Interviewer: The target is the putative ATP-dependent zinc protease domain-containing protein from Halodesulfovibrio, and the sequence may be only one domain of it. Target sequence: MSEKETLGWKEWASLPDFSISCILAKIDTGARTSSLHTIDEEIFIKDNVEWIRFTIALDSRENRTVSAEAPLMARRSVTNSSGQTEERFVIEALISIGDWRSLAEITLTRRRGMKCRMLVGRTAISGTAIVDPEHTFLHQAPLCG
The binder is a minibinder of 67 residues. Starting design: GIEDLSEEELIALVRSGRRFSPEEYREIMRQYLASNPERARSLSPEDLAFFQRVRANHLRYRQAQRQ

A model of the two together, with the target as the first chain:
Amino acid sequence: MSEKETLGWKEWASLPDFSISCILAKIDTGARTSSLHTIDEEIFIKDNVEWIRFTIALDSRENRTVSAEAPLMARRSVTNSSGQTEERFVIEALISIGDWRSLAEITLTRRRGMKCRMLVGRTAISGTAIVDPEHTFLHQAPLCG
Amino acid sequence: GIEDLSEEELIALVRSGRRFSPEEYREIMRQYLASNPERARSLSPEDLAFFQRVRANHLRYRQAQRQ
Repeated sequence: MSEKETLGWKEWASLPDFSISCILAKIDTGARTSSLHTIDEEIFIKDNVEWIRFTIALDSRENRTVSAEAPLMARRSVTNSSGQTEERFVIEALISIGDWRSLAEITLTRRRGMKCRMLVGRTAISGTAIVDPEHTFLHQAPLCG
Repeated sequence: GIEDLSEEELIALVRSGRRFSPEEYREIMRQYLASNPERARSLSPEDLAFFQRVRANHLRYRQAQRQ
């Protein structure tokens, strides 16, 4: 029997891989994969594996940031109709909201002016959580700050 | 199998650089997280290093499969 957690459509999440105890996340069933706003991305080689070094932006003004490194799980090239390509980098990390946790692929986004910090997509929640569109912050009172 | 290893044996296996199939990767991560509930909330530097090694070992498996 599947016992799925109920998440509000907005929750405080933790990213233990990066020692982030509090990041504002939107639970977005319109997105297949989760995403995280990052800056200063750099690919490097460690032990014959590609890694990515990046900075995680915790707020929309990018005044609070965390430096991180992770193995580069995937690259995606997206070509628009004008022939311009954009690379998107994918990592894997643990996402925790209250007692719910998910080991998920997270796409790093580099758009200037991005308002959301983190989106939690369908691949992260499928099979383990559902979203209550009426509520926010159903889990863990904010210990943020 | 992987499910039969103690945490100490699992850590040693991961440090050896052994490549992990997708199924092994998921099982290793599941077992390591399950053995200590605090890992879901906070990872020590040692825990983070462990996760990153497991991920890297899995990526080397994927690279080998493309040959």
Every structure and every verdict on binding discussed here is computed, and none has been checked by experiment. Trial 1 is L33Y, in helix 2 of the binder. What does Leu33 do before the change?

Designer: That can't be said with any confidence, because the starting design, our first reference, has no reliable predicted placement on the target. The mutation exchanges a greasy, flexible side chain for a larger aromatic one with a hydroxyl group. It is predicted to be damaging, so the reference stays as it is. The variant has no dependable placement either, so the contacts don't explain the result.

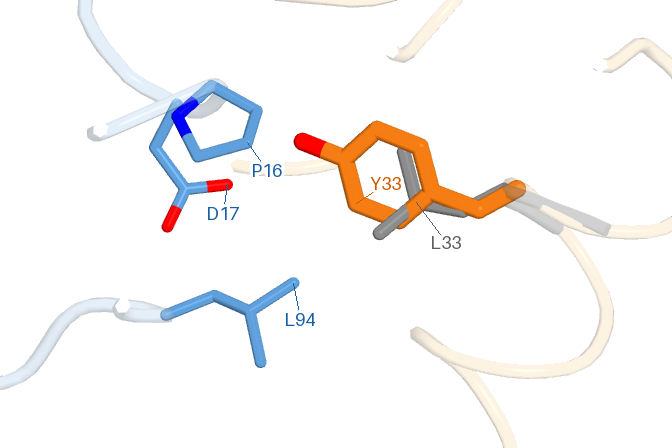
Close-up of L33Y, with the old side chain in gray, the new one in orange and target residues Pro16, Asp17 and Leu94 in blue; the old binder is laid onto the new pose. The close-ups each come from a single predicted structure, whose polar contacts are dashed; some don't hold up in repeat predictions, and the text doesn't count them.

Interviewer: Trial 2 moves to helix 4 with Q52R, from a neutral polar side chain to a longer, positively charged one. What happens?

Designer: Gln52 has no contacts we can trust in the reference. Predicted binding is reduced, and Gln52 is kept. Arg52 gives no trustworthy pose, so whether the added charge is to blame remains open.

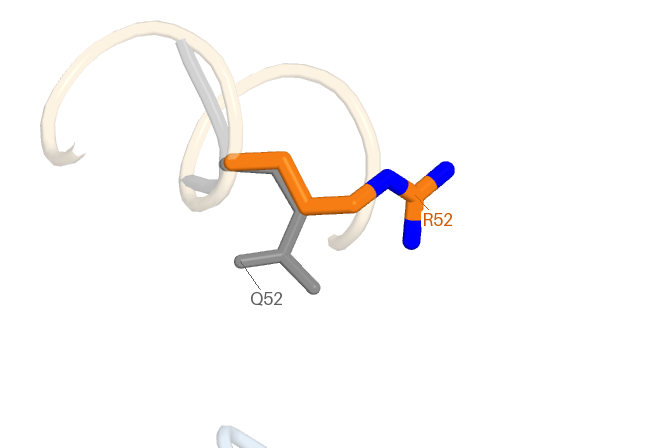
Close-up of Q52R, with the old binder laid onto the new pose; no target residue is close enough to be drawn.

Interviewer: In trial 3 the mutation is R41M, in helix 3. It removes a positive charge and leaves a flexible, greasy side chain. Does the binder miss the arginine?

Designer: Apparently not. Arg41 has no dependable contacts to lose, and the mutation is predicted to be tolerated, with binding about level with the reference. It is not carried forward. The pose is still unreliable, so all we learn is that the charge at 41 doesn't seem essential in this background.

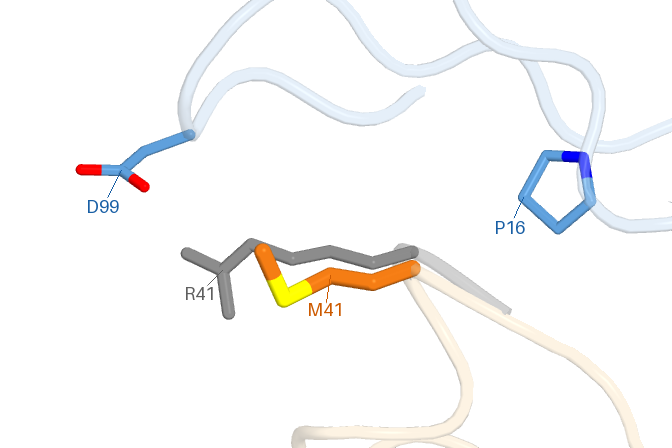
Close-up of R41M, with target residues Pro16 and Asp99 drawn.

Interviewer: Trial 4 returns to position 33 with L33M. Methionine is greasy like leucine, but longer and unbranched. Is that close enough?

Designer: The reference still offers no trusted contacts for Leu33, and this mutation is computed to be unfavorable. Leu33 stays. Tyrosine and methionine both do worse here, so the position seems particular about shape as well as greasiness. That is only an inference, since neither variant has a reliable pose.

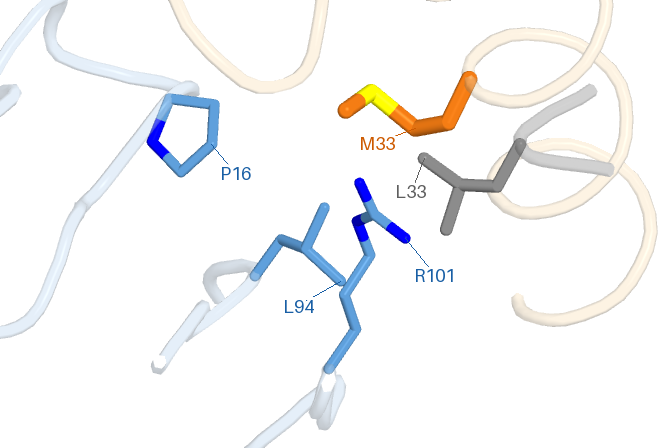
Close-up of L33M, with target residues Pro16, Leu94 and Arg101 drawn.

Interviewer: Trial 5 is F51M in helix 4, a flat aromatic ring replaced by a slimmer, flexible chain. What does it do?

Designer: Phe51 has no dependable contacts beforehand. The mutation is predicted to improve binding by a large margin, and F51M joins the reference. The complex now has a usable predicted pose, yet Met51 itself only grazes the target's Asp17. Direct contact therefore doesn't account for the size of the gain. Relief of crowding by the bulky ring is possible, but the contacts don't show it.

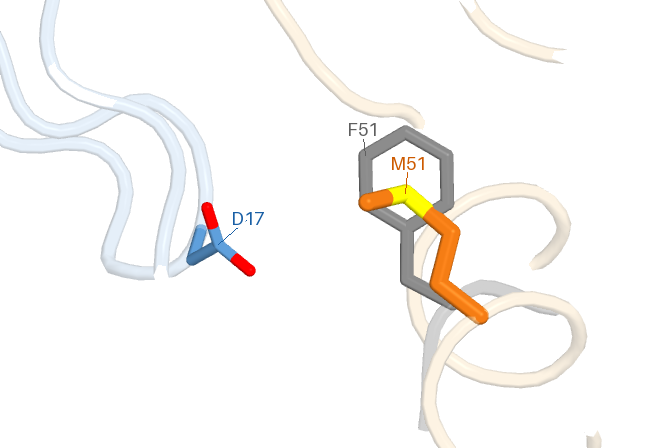
Close-up of F51M, with target residue Asp17 drawn.

Interviewer: Trial 6 is R30E in helix 2, which reverses the charge. What is Arg30 doing in the new reference?

Designer: It makes no lasting contact with the target. The mutation is predicted to be advantageous, a plain improvement, and R30E is carried forward. Glu30 forms a salt bridge with the target's Arg101. The likely reason is charge: a negative side chain suits Arg101, where a positive one would be repelled. Elsewhere, the binder's Leu59 now rests against Pro71, while Arg55 gives up its packing against Met73 and Glu92.

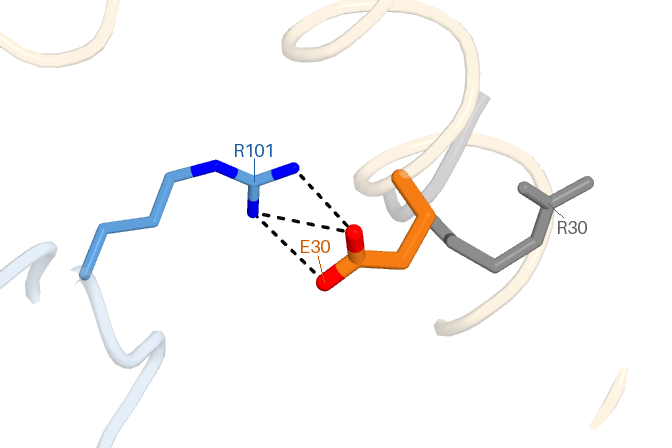
Close-up of R30E, with target residue Arg101 drawn.

Interviewer: Trial 7 stays at that position with E30H. The reference has the salt bridge from Glu30 to Arg101. Can histidine stand in?

Designer: It is predicted to impair binding, so Glu30 remains. His30 has no steady contact with the target, and the salt bridge is gone. Arg55 regains its packing against Met73, but that doesn't make up the difference. Histidine carries no negative charge to offer Arg101, which probably explains the loss.

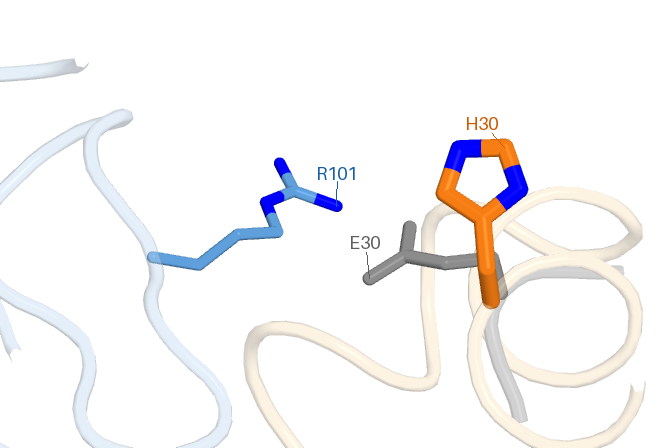
Close-up of E30H, with target residue Arg101 drawn.

Interviewer: Trial 8 is R55W in helix 4, a long charged side chain exchanged for a large aromatic one. What is at stake?

Designer: A good deal. In the reference, Arg55 forms salt bridges with two acidic target residues, Asp17 and Glu92, and also lies against Pro71. The mutation is predicted to be severely damaging, and it is dropped. The model no longer places the binder with any confidence. Tryptophan has no positive charge to pair with the two acids, which is the likeliest reason.

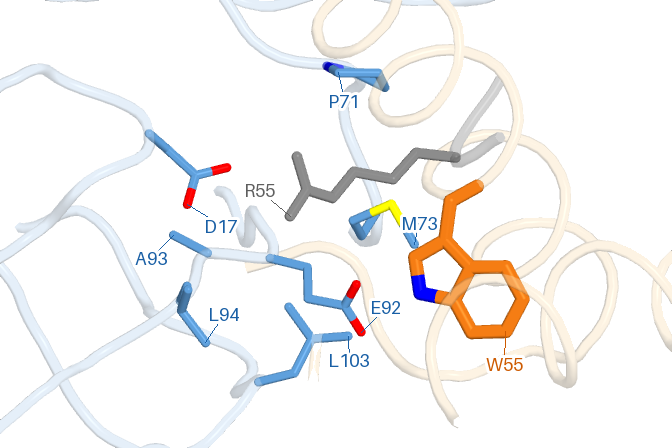
Close-up of R55W, the variant laid onto the earlier design's pose, with target residues including Asp17, Pro71, Met73 and Glu92 drawn.

Interviewer: Trial 9 is L43M, in a loop of the binder. What does Leu43 touch?

Designer: It sits against the target's Pro16 and Asp17. Predicted binding is unchanged, and the reference keeps Leu43. Met43 rests against the same two residues, so one greasy side chain seems to replace the other adequately. The hydrogen bond from the binder's Arg60 to the backbone of Asp47 disappears, without a visible cost.

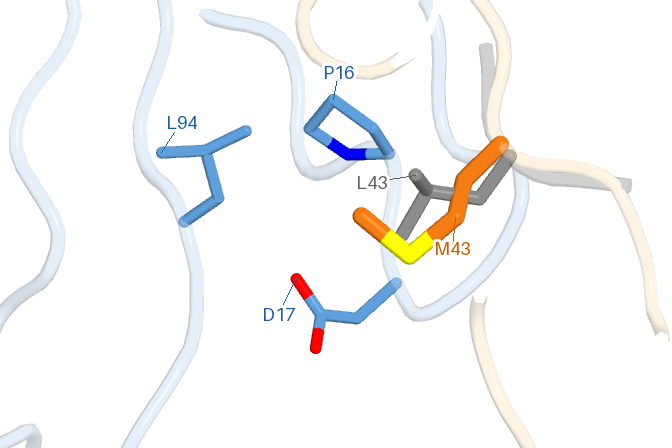
Close-up of L43M, with target residues Pro16, Asp17 and Leu94 drawn.

Interviewer: Trial 10 is L59H in helix 4. Leucine is purely greasy, while histidine is a polar ring. What does Leu59 contribute?

Designer: It packs against the target's Val49, Pro71 and Met73. The mutation is computed to be unfavorable, and Leu59 stays. His59 keeps Val49 and Met73, loses Pro71 and gains a hydrogen bond to the backbone of Leu72. Other positions pick up contacts too, including a salt bridge from Arg62 to Glu105, while Arg60 and Gln63 each lose a backbone hydrogen bond. A polar ring among greasy neighbors is a plausible problem, though the mixed contacts don't settle it.

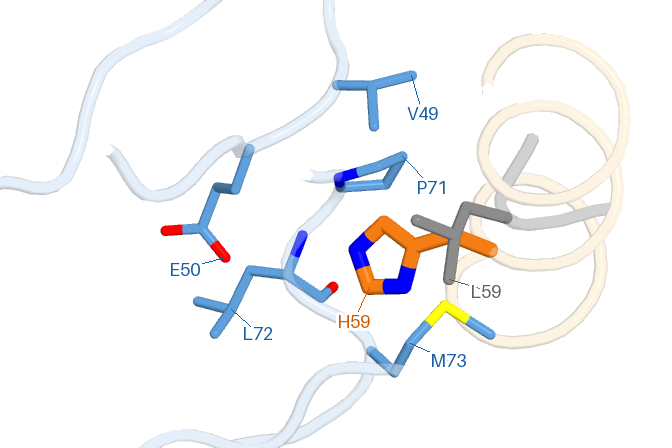
Close-up of L59H, with target residues Val49, Glu50, Pro71, Leu72 and Met73 drawn.

Interviewer: Trial 11 tries L59V at the same place. Valine is still greasy, but shorter and branched closer to the backbone. Leu59 starts with the same three neighbors. Is less bulk a handicap?

Designer: No, the mutation is predicted to improve binding, and L59V enters the reference. Val59 touches Val49 and Met73 but not Pro71. Arg55 again packs against Met73, and Arg62 gains a salt bridge with Glu105, while Arg55 loses its salt bridge with Glu92. A smaller greasy side chain may simply fit better here, since it wins despite touching less.

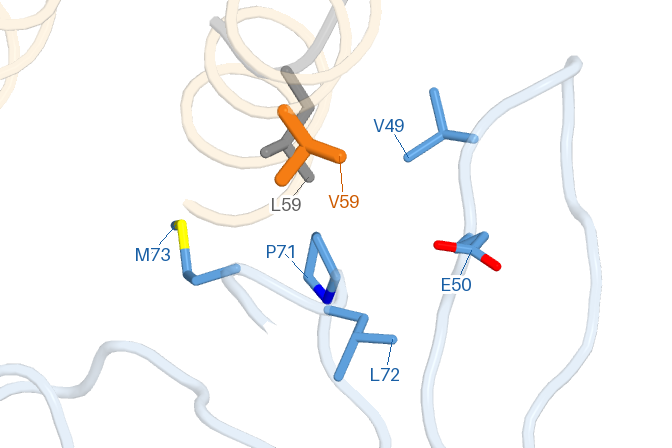
Close-up of L59V, with target residues Val49, Glu50, Pro71, Leu72 and Met73 drawn.

Interviewer: Trial 12 is R55Q. Glutamine is polar, but shorter and uncharged. What does Arg55 hold in the current reference?

Designer: It has a salt bridge with Asp17, packing against Pro71 and Met73, and a hydrogen bond to the backbone of Glu92. Predicted binding is greatly reduced, and Arg55 is retained. Once more the pose stops being reliable. Polarity alone evidently doesn't suffice; like tryptophan, glutamine lacks the positive charge that suits this acidic spot.

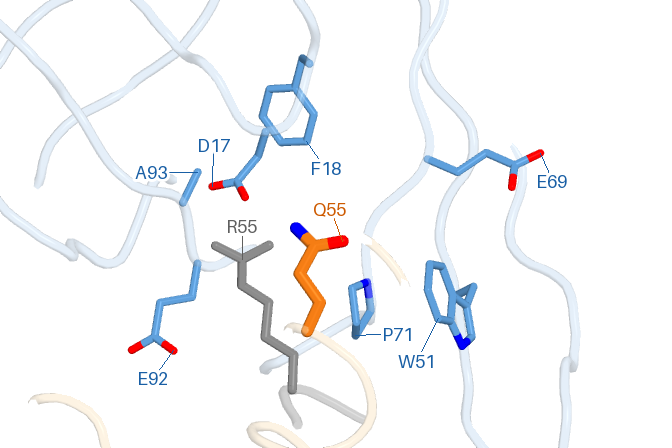
Close-up of R55Q, with target residues including Asp17, Trp51, Pro71 and Glu92 drawn.

Interviewer: Trial 13 is Q52N, which keeps the same chemical group on a shorter side chain. Position 52 now has a readable pose, so what does Gln52 do?

Designer: It lies against the target's Trp51 and hydrogen-bonds to the backbone of Glu69. The mutation is predicted to be tolerated, with no real change, and Gln52 stays. Asn52 loses that hydrogen bond but rests against both Trp51 and Pro71. Arg55 regains a salt bridge with Glu92 and loses its packing on Met73, and Gln63 drops its hydrogen bond to Asn48. These gains and losses may roughly cancel.

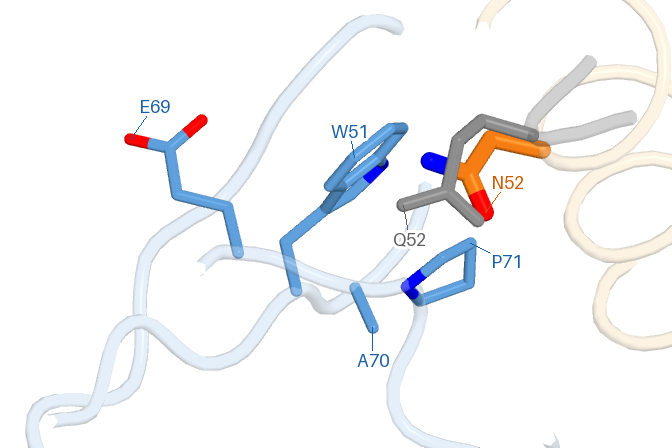
Close-up of Q52N, with target residues Trp51, Glu69, Ala70 and Pro71 drawn.

Interviewer: Trial 14 is R41Q, back in helix 3. Does Arg41 have a role now that the pose can be read?

Designer: A very small one, a marginal contact with Pro16. Swapping it for glutamine leaves predicted binding unchanged, and the reference is not altered. Gln41 forms a hydrogen bond to the backbone of Gly98, yet this brings no visible benefit. The position looks peripheral, in keeping with the earlier methionine result.

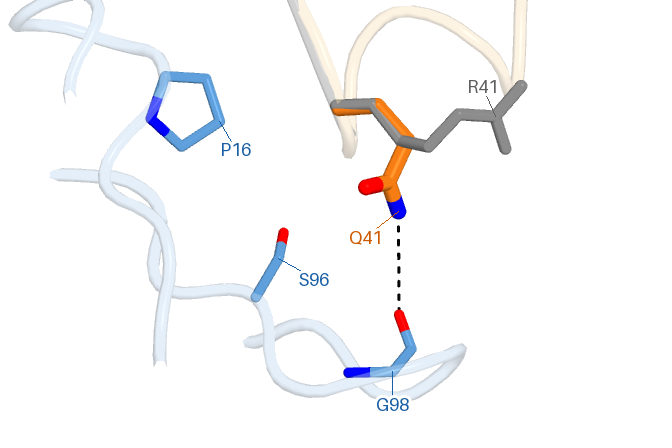
Close-up of R41Q, with target residues Pro16, Ser96 and Gly98 drawn.

Interviewer: In trial 15, L48Q puts a polar side chain in place of a greasy one in helix 4. What does Leu48 touch?

Designer: It rests against Asp17. The mutation is predicted to be tolerated, on a par with the reference, which keeps Leu48. Gln48 still touches Asp17 and adds hydrogen bonds to Ser19 and to the backbone of Pro16. Meanwhile Ala56 loses its contact with Val49. The surroundings here are partly polar, so either kind of side chain seems acceptable.

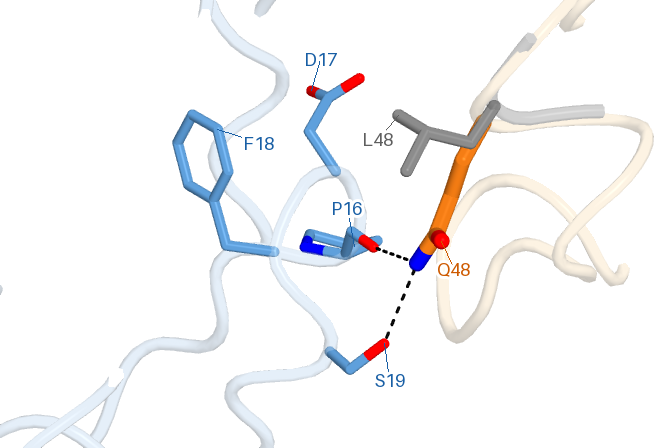
Close-up of L48Q, with target residues Pro16, Asp17, Phe18 and Ser19 drawn.

Interviewer: Trial 16 is A56L, which adds greasy bulk in helix 4. Ala56 touches Val49. Does a larger side chain do more?

Designer: It touches more, but the mutation is predicted to be damaging, and Ala56 remains. Leu56 reaches Asp47, Val49 and Trp51. In exchange, Gln52 loses its packing against Trp51 and Arg55 loses Pro71. The added size probably disturbs neighboring contacts.

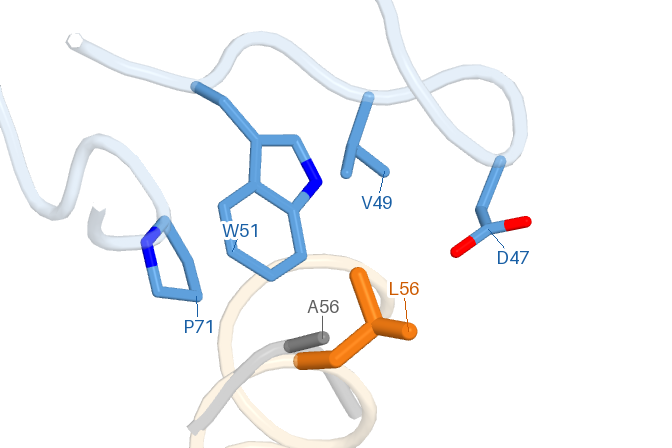
Close-up of A56L, with target residues Asp47, Val49, Trp51 and Pro71 drawn.

Interviewer: Trial 17 is R60Q, another arginine in helix 4 losing its charge. What does Arg60 do?

Designer: It hydrogen-bonds to the backbone of Asp47 and packs against Val49. The change is neutral in the predictions, and Arg60 stays. Gln60 keeps Val49 and loses the hydrogen bond. That bond also vanishes in L43M at no apparent cost, so it seems to matter little.

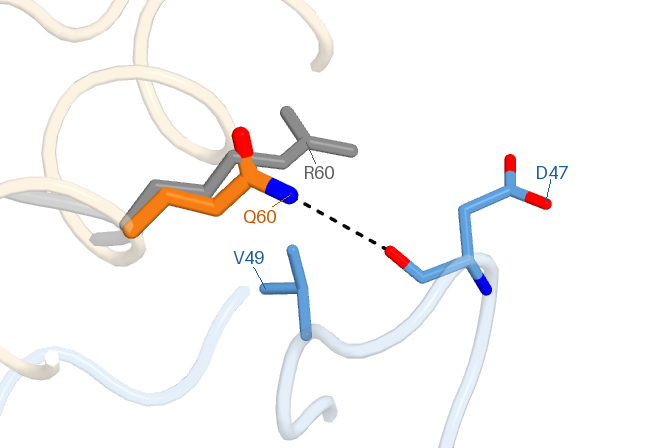
Close-up of R60Q, with target residues Asp47 and Val49 drawn.

Interviewer: Trial 18 is Y25S in helix 2, a large aromatic side chain cut down to a tiny polar one. What does Tyr25 hold?

Designer: It hydrogen-bonds to Glu92 and packs against it. Even so, predicted binding is unchanged, and Tyr25 is kept. Ser25 has no steady contact with the target, but Arg55 picks up a salt bridge with Glu92. That may compensate, although Ala40 and Arg60 each lose a contact.

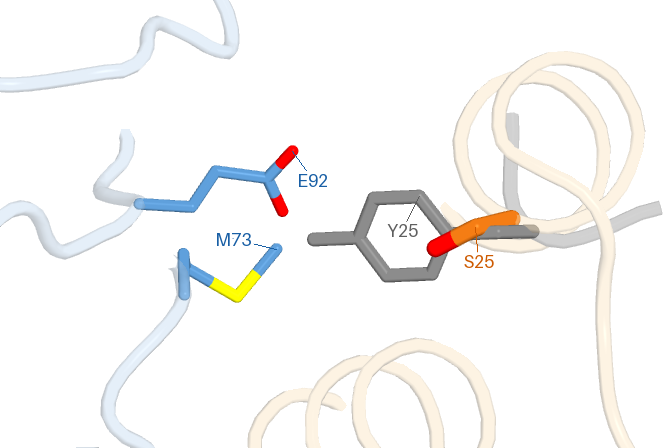
Close-up of Y25S, with target residues Met73 and Glu92 drawn.

Interviewer: Which design stands at the end?

Designer: The reference from trial 11 is the overall best. It carries F51M + R30E + L59V and is predicted to bind far better than the starting design. Final design: GIEDLSEEELIALVRSGRRFSPEEYREIMEQYLASNPERARSLSPEDLAFMQRVRANHVRYRQAQRQ

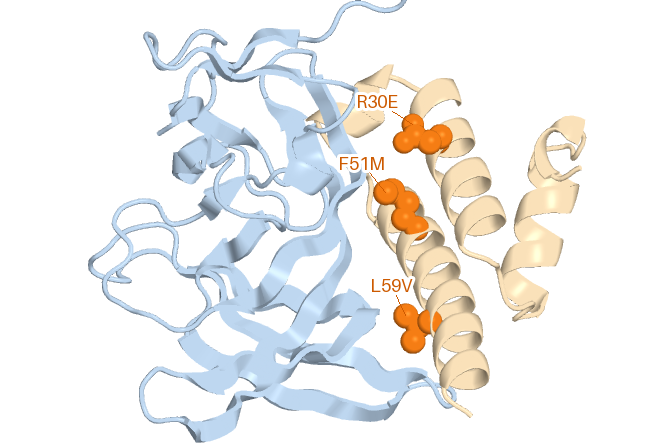
The whole final complex, with the target in pale blue, the binder in pale orange and the side chains that differ from the start as orange spheres.

Interviewer: What does this target want from a binder?

Designer: Above all, the predictions favor an arginine at 55, facing Asp17 and Glu92 with Pro71 and Met73 alongside. Both replacements, one aromatic and one polar, are strongly damaging in the models. At 30 they favor a negative side chain to pair with Arg101; arginine and histidine both do worse.

Position 59 wants something greasy and compact against Val49 and Met73: valine beats leucine, and histidine falls behind. Position 56 wants to stay small. At 33, leucine is preferred over tyrosine and methionine. In the final model it lies against Leu94, Arg101 and Leu103, but those comparisons come from a background without a reliable pose. Methionine at 51 is much better than phenylalanine, for reasons the contacts don't reveal.

Other positions are more forgiving. Single changes at 25, 41, 43, 48 and 60 are tolerated, as is asparagine at 52, although arginine at 52 looks unfavorable in the starting background. Arg26, Met29, Ala40, His58, Arg62 and Gln63 also touch the target in the final model, but no trial tests them.

What the predictions advise against is removing the positive charge at 55, losing the negative charge at 30, placing a polar ring at 59 or adding bulk at 56. They also caution against counting contacts: Leu56 touches more of the target and does worse, while Val59 touches less than Leu59 and does better.